The target is a TonB C-terminal domain-containing protein from Myxococcota, and the binder is a 68-residue minibinder.

Target sequence: MSKARPARLIWPKRTAETDQGTLVVLILSVDHDGFVTGVRRKGGSPRRRDEQAADAAWKFRYDPARDHDGRPIASKVDQPVVVL

Starting binder sequence: SGMRISVNVPEDEDGDGIVAIPTNLSLSPRQVIAIARFAVERVARGERTESPAFQRALDRFVRRLRAQ

The two are predicted to dock like this:
């Protein structure tokens, strides 16, 4: 069984300035086609940055997780995202 | 399980960067942020994350971070 991996990301529009960047960890539901179908925050970041990361995450694409036979399956991915 | 980084370049040089970092890295949050900044700066100058030059530069940068 393999975990889903990022294939392509969409550039979100900037909403705030920061000198250091903010690390947000999201829990993504990824379907068998590699599309994001759910986004939840894992914790730790300011709310504004969580929204920026979450908005971008809906546009992420993954190679889906696969079962022992190689068939694509839905899965959940802990996705660290840095908002700069 | 290698160092794969997905980076989208902002439409202008002042735009925010969003970098998805693989979770299989044993790095601190500060180190992950440093890697993200490194990646965005190079991609903003036209480098592709798949290029051998980018991957070599990234490997060197990560090694320096871990040596600290």
């Amino acid at each position: 069984m393999s975990k889903a991996r990022p294939a392509r990301l969409i550039w979100p529009k900037r909403t705030a300035e920061t000198d250091q960047g903010t690390l947000v960890v999201l829990i993504l539901s990824v379907d068998h086609d590699g599309f994001v179908t759910g986004v939840r925050r894992k914790g730790g970041s300011p709310r504004r940055r969580d929204e920026q990361a979450a908005d971008a995450a809906w546009k992420f694409r993954y190679d889906p997780a696969r079962d022992h036979d190689g068939r694509p399956i839905a899965s959940k991915v802990d996705q660290p995202v840095v908002v700069l | 399980s290698g160092m794969r980084i997905s980076v989208n370049v902002p439409e202008d040089e002042d735009g925010d960067g969003i970098v998805a970092i693989p979770t299989n890295l044993s790095l601190s949050p500060r180190q992950v942020i440093a890697i993200a900044r490194f990646a965005v700066e190079r991609v903003a100058r036209g480098e592709r994350t798949e290029s051998p030059a980018f991957q070599r530069a990234l490997d060197r940068f990560v090694r320096r971070l871990r040596a600290q």

Every structure, contact and outcome below was computed by a structure prediction model; nothing was measured in an assay, so whether any of these designs really binds is unknown.

## Mutant 1: V19->I

The starting binder served as the first parent sequence, the running best against which each mutant was compared. V19 sat in the binder's second strand. The model could not place the parent sequence reliably on the target, so no contacts could be assigned to V19. The swap kept the side chain nonpolar and made it slightly larger.

The mutant came out behind in the prediction, and the parent sequence stayed. I19 had no dependable placement either, so contacts can't explain the result.

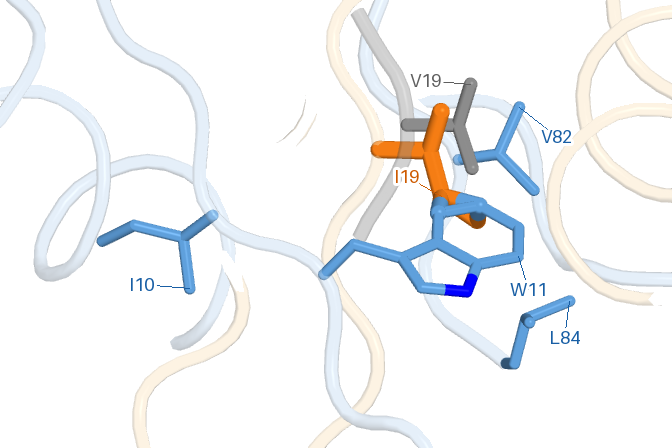
V19->I on the binder, old side chain in gray and new one in orange, with target residues I10, W11, V82 and L84 in blue. Dashes in these pictures mark polar contacts in a single prediction; the discussion ignores those that don't recur across predictions.

## Mutant 2: P29->S

P29 sat in the binder's first helix, again without a placement that could be trusted. Serine is smaller than proline, and polar.

In the prediction this one also came out behind, and it was dropped. With no reliable pose before or after, the contacts gave no reason.

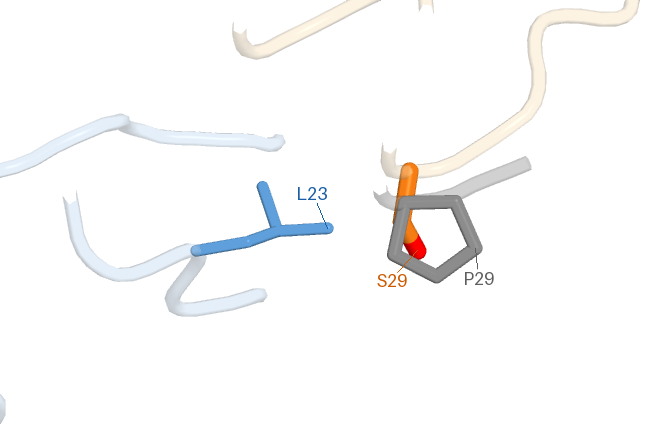
P29->S on the binder, with target residue L23.

## Mutant 3: G17->P

G17 lay in the binder's second strand, still with no contacts that could be read. The swap replaced a residue without a side chain by one with a nonpolar ring.

The mutant came out ahead in the prediction and became the parent sequence. Its pose could now be read: P17 shared a backbone-to-backbone hydrogen bond with the target's last residue, L84, and rested against that leucine. A likely reason is that the ring gave L84 a nonpolar surface that glycine lacked.

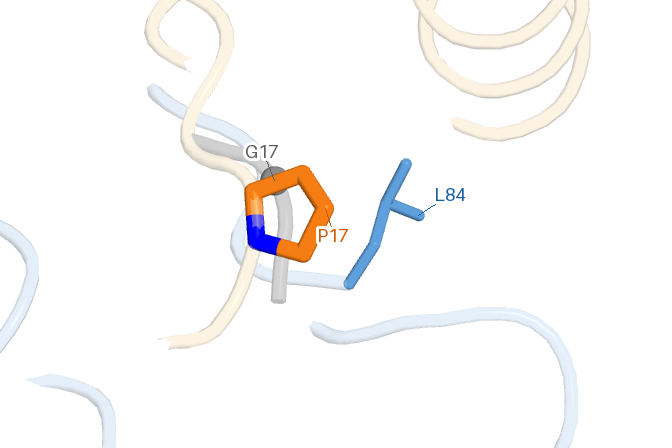
G17->P, with the old binder laid onto the new pose, beside target residue L84.

## Mutant 4: L25->N

L25 was in a binder loop and held no lasting contact with the target. The swap exchanged a greasy side chain for a polar one of similar size.

The prediction put the mutant level with the parent sequence, which was kept. N25 made no lasting contact either. The position probably sat too far from the target for its polarity to matter there.

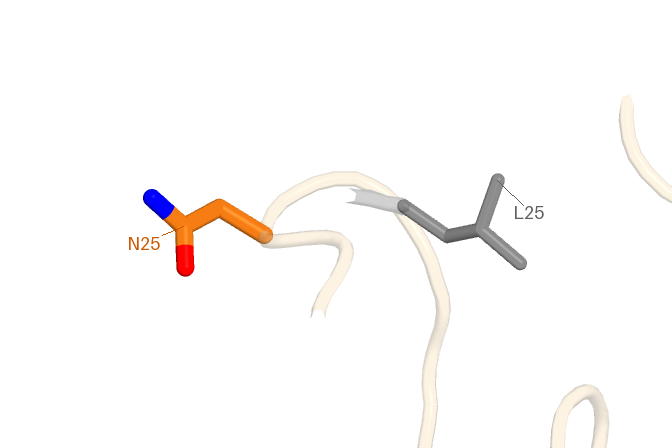
L25->N, with the old binder laid onto the new pose; no target residue is close enough to be drawn.

## Mutant 5: I33->E

I33, in the binder's first helix, lay against the target's Q20, G21, L23 and V82. The swap put a negative charge in place of a nonpolar side chain.

The mutant came out far behind in the prediction, and I33 stayed. The model no longer gave a pose that could be trusted. The likely reason is that a charged side chain was a poor match for the nonpolar L23 and V82.

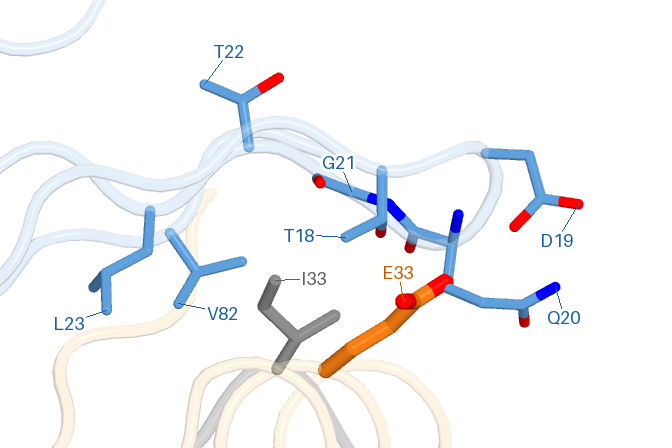
I33->E, with the mutant laid onto the earlier design's pose, near target residues T18, D19, Q20, G21, T22, L23 and V82.

## Mutant 6: N8->Q with E11->R

Both positions were in the binder's first strand, and neither N8 nor E11 had a lasting contact. One swap lengthened a polar side chain; the other turned a negative charge into a positive one.

Together they came out ahead in the prediction, and both were carried forward. Q8 now lightly brushed the target's A56, K59 and F60, while R11 still had no lasting contact. The binder also shifted on the target. Q8's greater length may have helped it reach that patch, but the swaps were never separated, so neither can be credited.

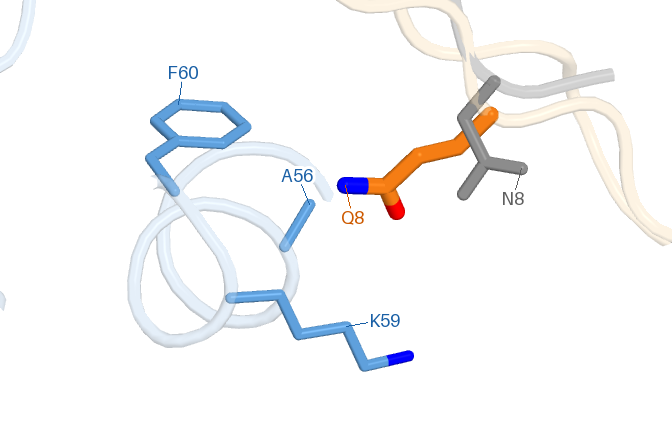
The N8->Q swap, with target residues A56, K59 and F60.

## Mutant 7: P29->E

With a readable pose, P29 in the first helix could be seen lying against the target's P12, A16 and L23. Here it was exchanged for a negatively charged side chain.

This mutant came out behind in the prediction, so P29 remained. E29 kept only L23, and the pose shifted. Nearby, V32 lost W11, I33 lost L23, and the R37 side chain lost its hydrogen bond to the backbone of Q20. A charge set among nonpolar target residues probably fitted poorly.

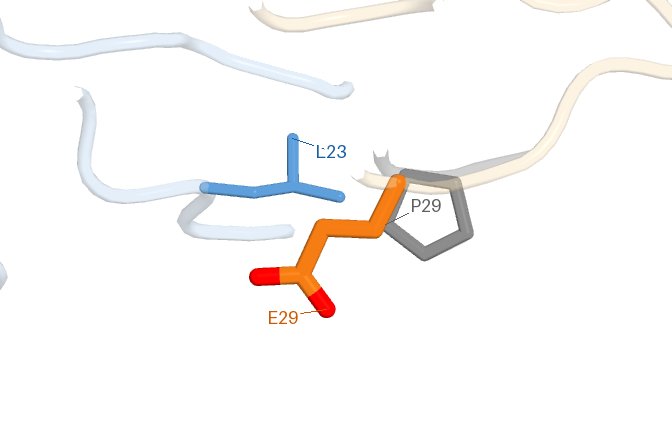
P29->E, with the old binder laid onto the new pose, beside target residue L23.

## Mutant 8: L27->I

L27 sat in the binder loop before the first helix, with no lasting target contact. Isoleucine has the same atoms as leucine in a different branching pattern.

The prediction placed the mutant far behind, and L27 was retained. I27 gained light touches on the target's I10 and W11, while P29 lost its contact with A16. Neither change clearly accounts for so large a drop.

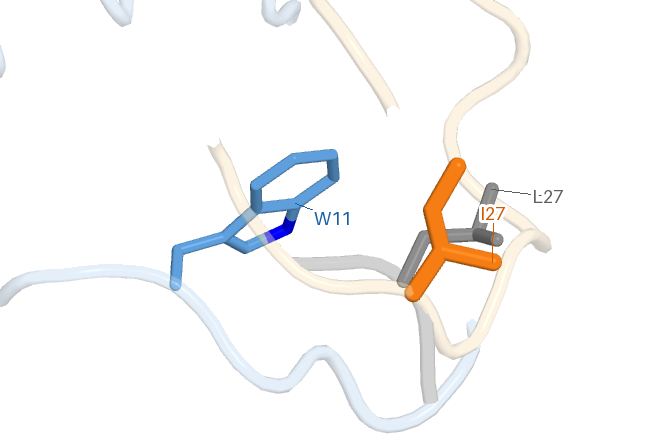
L27->I on the binder, with target residue W11.

## Mutant 9: P10->I

P10, in the binder's first strand, made no lasting contact. The swap introduced a larger, more flexible nonpolar side chain.

It came out ahead in the prediction and became part of the parent sequence. I10 settled against the target's A56, K59 and F60. Q8 now lay against F60 and its side chain hydrogen-bonded to the backbone of R61, while the backbone of R11 bonded to K59. D16 lost its contact with L84. The likely reason is that isoleucine offered more nonpolar surface to A56 and F60.

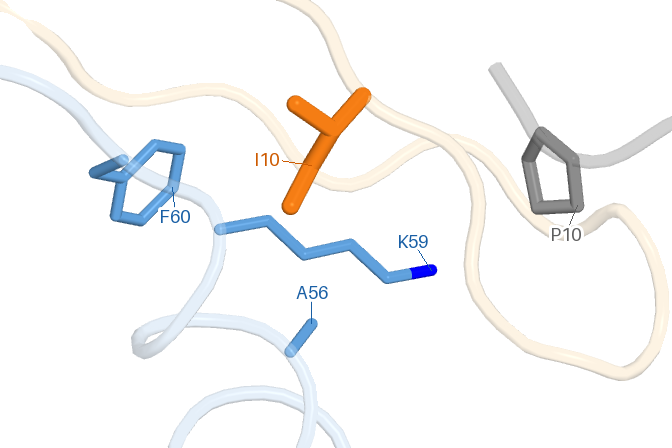
P10->I, with the old binder laid onto the new pose, beside target residues A56, K59 and F60.

## Mutant 10: L27->F

In this parent sequence, L27 again had no lasting contact. The swap brought in a larger, aromatic side chain.

Parent and mutant came out level in the prediction, and leucine was kept. F27 only grazed the target's W11, so its extra bulk probably found little surface to cover.

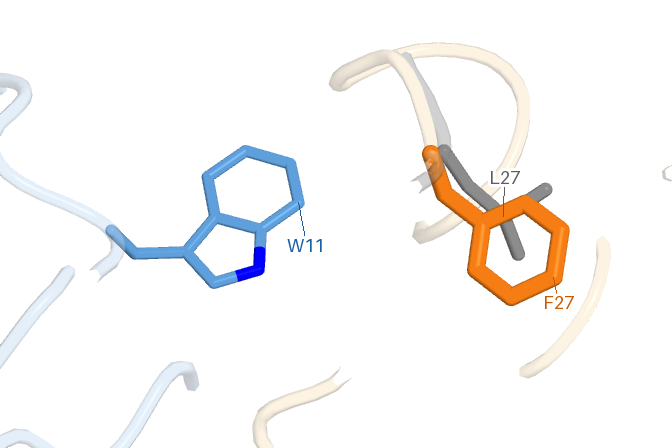
L27->F on the binder, with target residue W11.

## Mutant 11: T23->L

T23, in the binder's second strand, lay against the target's P80. Leucine is larger and fully nonpolar.

The two came out about even in the prediction, and T23 stayed. L23 of the binder touched the target's A7, L9, D78 and P80, a wider set than threonine had reached. More contact did not bring a better result, and the contacts don't show why.

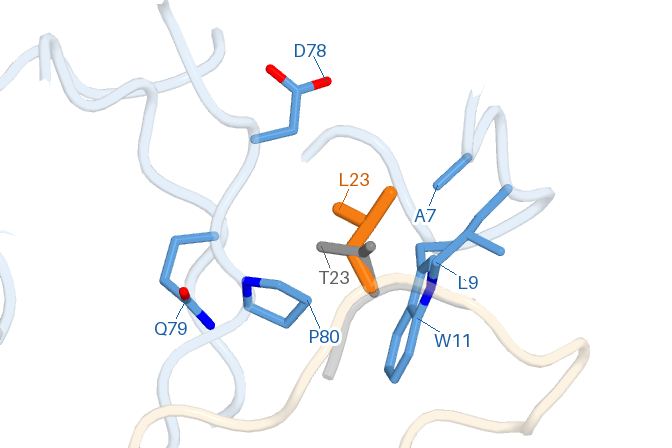
T23->L on the binder, with target residues A7, L9, W11, D78, Q79 and P80.

## Mutant 12: P22->G with V32->L

P22, in the binder's second strand, lightly touched the target's W11. V32, in the first helix, lay against the same tryptophan. One swap removed a side chain; the other lengthened a nonpolar one.

The pair came out ahead in the prediction, and both swaps were carried forward. G22 lightly touched Q79, and L32 covered both W11 and L23. R37 gained contact with Q20, including a hydrogen bond to its side chain. Three contacts disappeared: the R11 backbone bond to K59, I18 against V83, and I33 against L23. Leucine's extra length probably let it reach L23, but the gain belongs to the pair, since neither swap was tried alone.

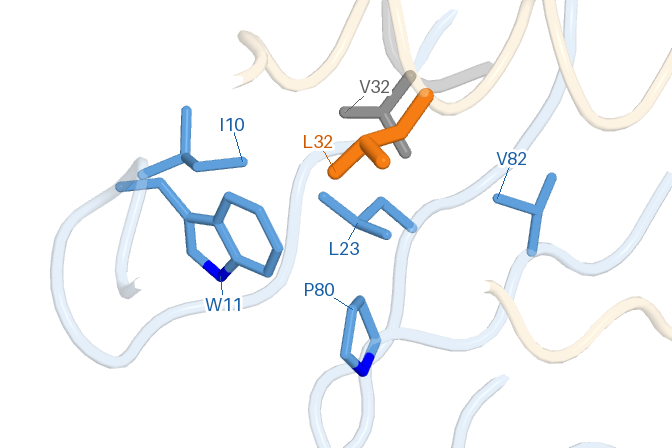
The V32->L swap, with target residues I10, W11, L23, P80 and V82.

## Mutant 13: S28->M with R30->N

S28 was in the loop before the first helix and R30 was in the helix itself. Neither held a lasting target contact. The swaps replaced a small polar side chain with a long nonpolar one, and a positive charge with a neutral amide.

The double mutant came out level with the parent sequence in the prediction and was set aside. M28 and N30 made no lasting contacts, although P29 lost A16 and L32 lost W11. Both swapped positions probably lay outside the main contact surface, but opposing effects within the pair can't be excluded.

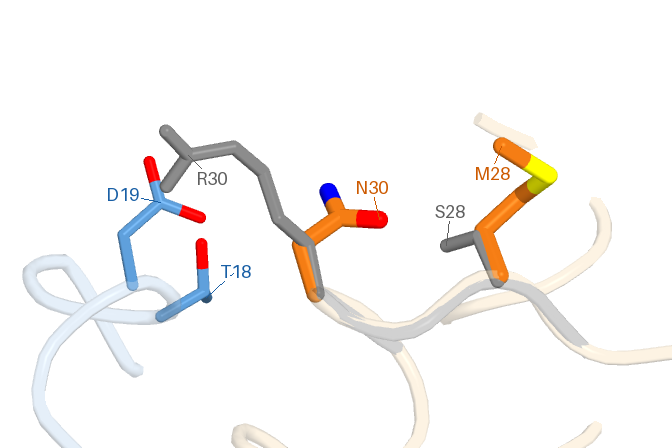
S28->M and R30->N, with the old binder laid onto the new pose, near target residues T18 and D19.

## Mutant 14: A20->E

A20, in the binder's second strand, lay against the target's F60 and Q79. The swap put a long, negatively charged side chain there.

The mutant came out far behind in the prediction, and alanine stayed. E20 still touched F60 and Q79, but Q8 lost both its contact with F60 and its hydrogen bond to the backbone of R61. P29 gained P12 and I33 gained L23, without rescuing the result. The larger, charged side chain probably crowded the space beside F60.

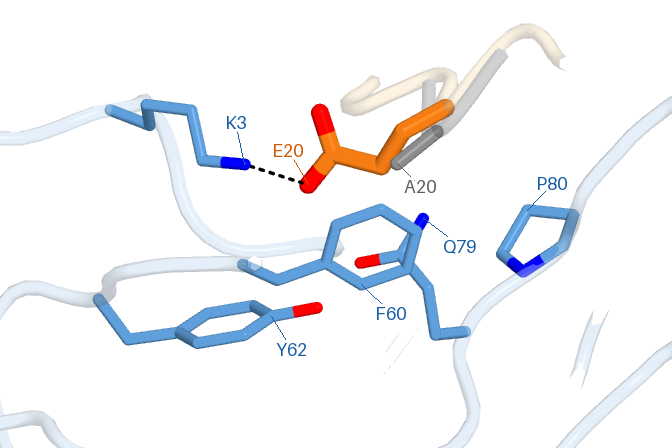
A20->E on the binder, with target residues K3, F60, Y62, Q79 and P80.

## Mutant 15: L27->I

This repeated an earlier swap in a changed parent sequence, where L27 now lightly touched the target's I10.

This time the prediction put it level, and leucine was kept. I27 had no lasting contact, the pose shifted, and P29 again lost A16. That same loss had accompanied a large drop in the earlier test, so it can't by itself explain either outcome. The effect of this swap evidently depended on the surrounding sequence.

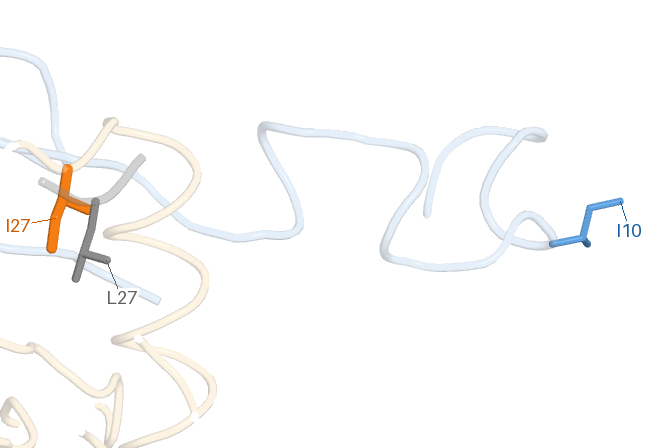
L27->I on the binder, with target residue I10.

## Mutant 16: I21->M

I21, in the binder's second strand, used its backbone for a hydrogen bond to the target's Q79 and another with the backbone of P80. Methionine is also nonpolar, but longer and more flexible.

The mutant fell far behind in the prediction, and I21 stayed. Both backbone bonds survived. R11's backbone bond to K59 and I18's contact with V83 even returned. The listed contacts therefore don't explain the loss.

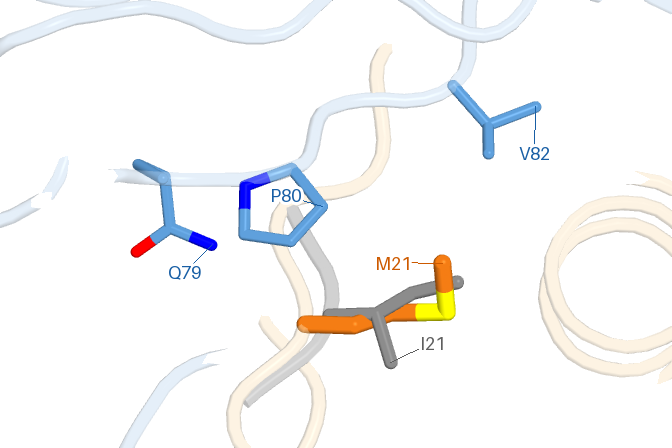
I21->M on the binder, with target residues Q79, P80 and V82.

## Mutant 17: D12->N

D12, in the binder's first strand, hydrogen-bonded to the target's Q52. Asparagine is nearly the same size but carries no charge.

The prediction showed no real difference, and D12 was kept. N12 only lightly touched Q52, and I10 lost A56. The negative charge was probably not essential here, as Q52 is itself neutral.

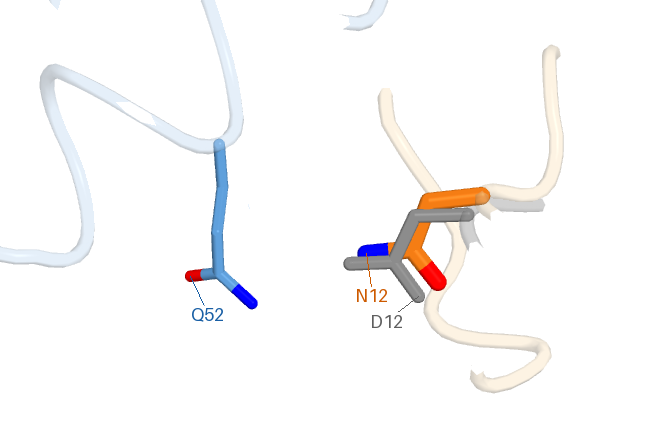
D12->N on the binder, with target residue Q52.

The best design overall was therefore mutant 12, carrying N8->Q, P10->I, E11->R, G17->P, P22->G and V32->L. It came out far ahead of the starting binder in the prediction, with a confidently modelled interface.

Final binder sequence: SGMRISVQVIRDEDGDPIVAIGTNLSLSPRQLIAIARFAVERVARGERTESPAFQRALDRFVRRLRAQ

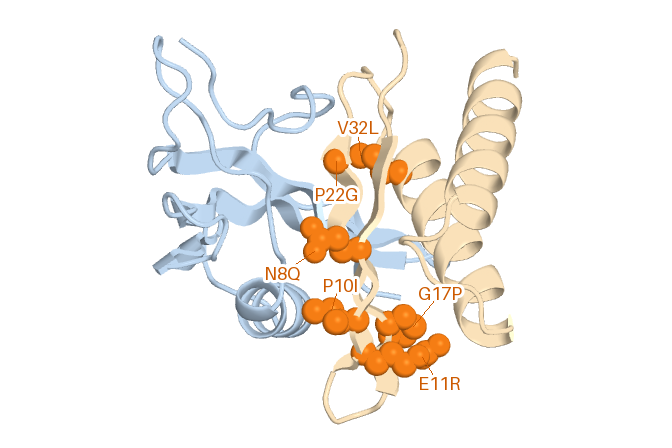
The whole final complex, target in pale blue and binder in pale orange, with the side chains that differ from the start as orange spheres.

## What this target wants from a binder

The predictions favor a binder that covers two nonpolar areas and pairs its second strand with the end of the target chain. In that strand, the backbones of P17, V19 and I21 bonded to the target's L84, V82, and Q79 and P80. Proline at 17 was the clearest gain there. Position 20 favored small alanine over glutamate beside F60, and position 21 favored isoleucine over methionine, for reasons the contacts leave open.

On the first helix, P29, L32 and I33 covered a surface that included the target's A16, W11, L23 and V82. The predictions favor nonpolar side chains here: glutamate did badly at 29 and 33, and serine also lost ground at 29, though before any pose could be trusted. Leucine at 32 looks suitable, but it was tested only together with P22->G. Nearby, R37 bonded to Q20.

On the first strand, isoleucine at 10 suited A56 and F60 and was a gain on its own. Glutamine at 8 reached F60 and R61, though its benefit was never separated from that of E11->R. At 12, aspartate and asparagine did equally well.

The main thing to avoid is a negative charge against the nonpolar surfaces. Contact counting also misleads: leucine at 23 touched more of the target without improving the prediction, and methionine at 21 kept its bonds yet fell far behind. Position 27 is best left as leucine, since isoleucine there ranged from level to far worse depending on the rest of the sequence.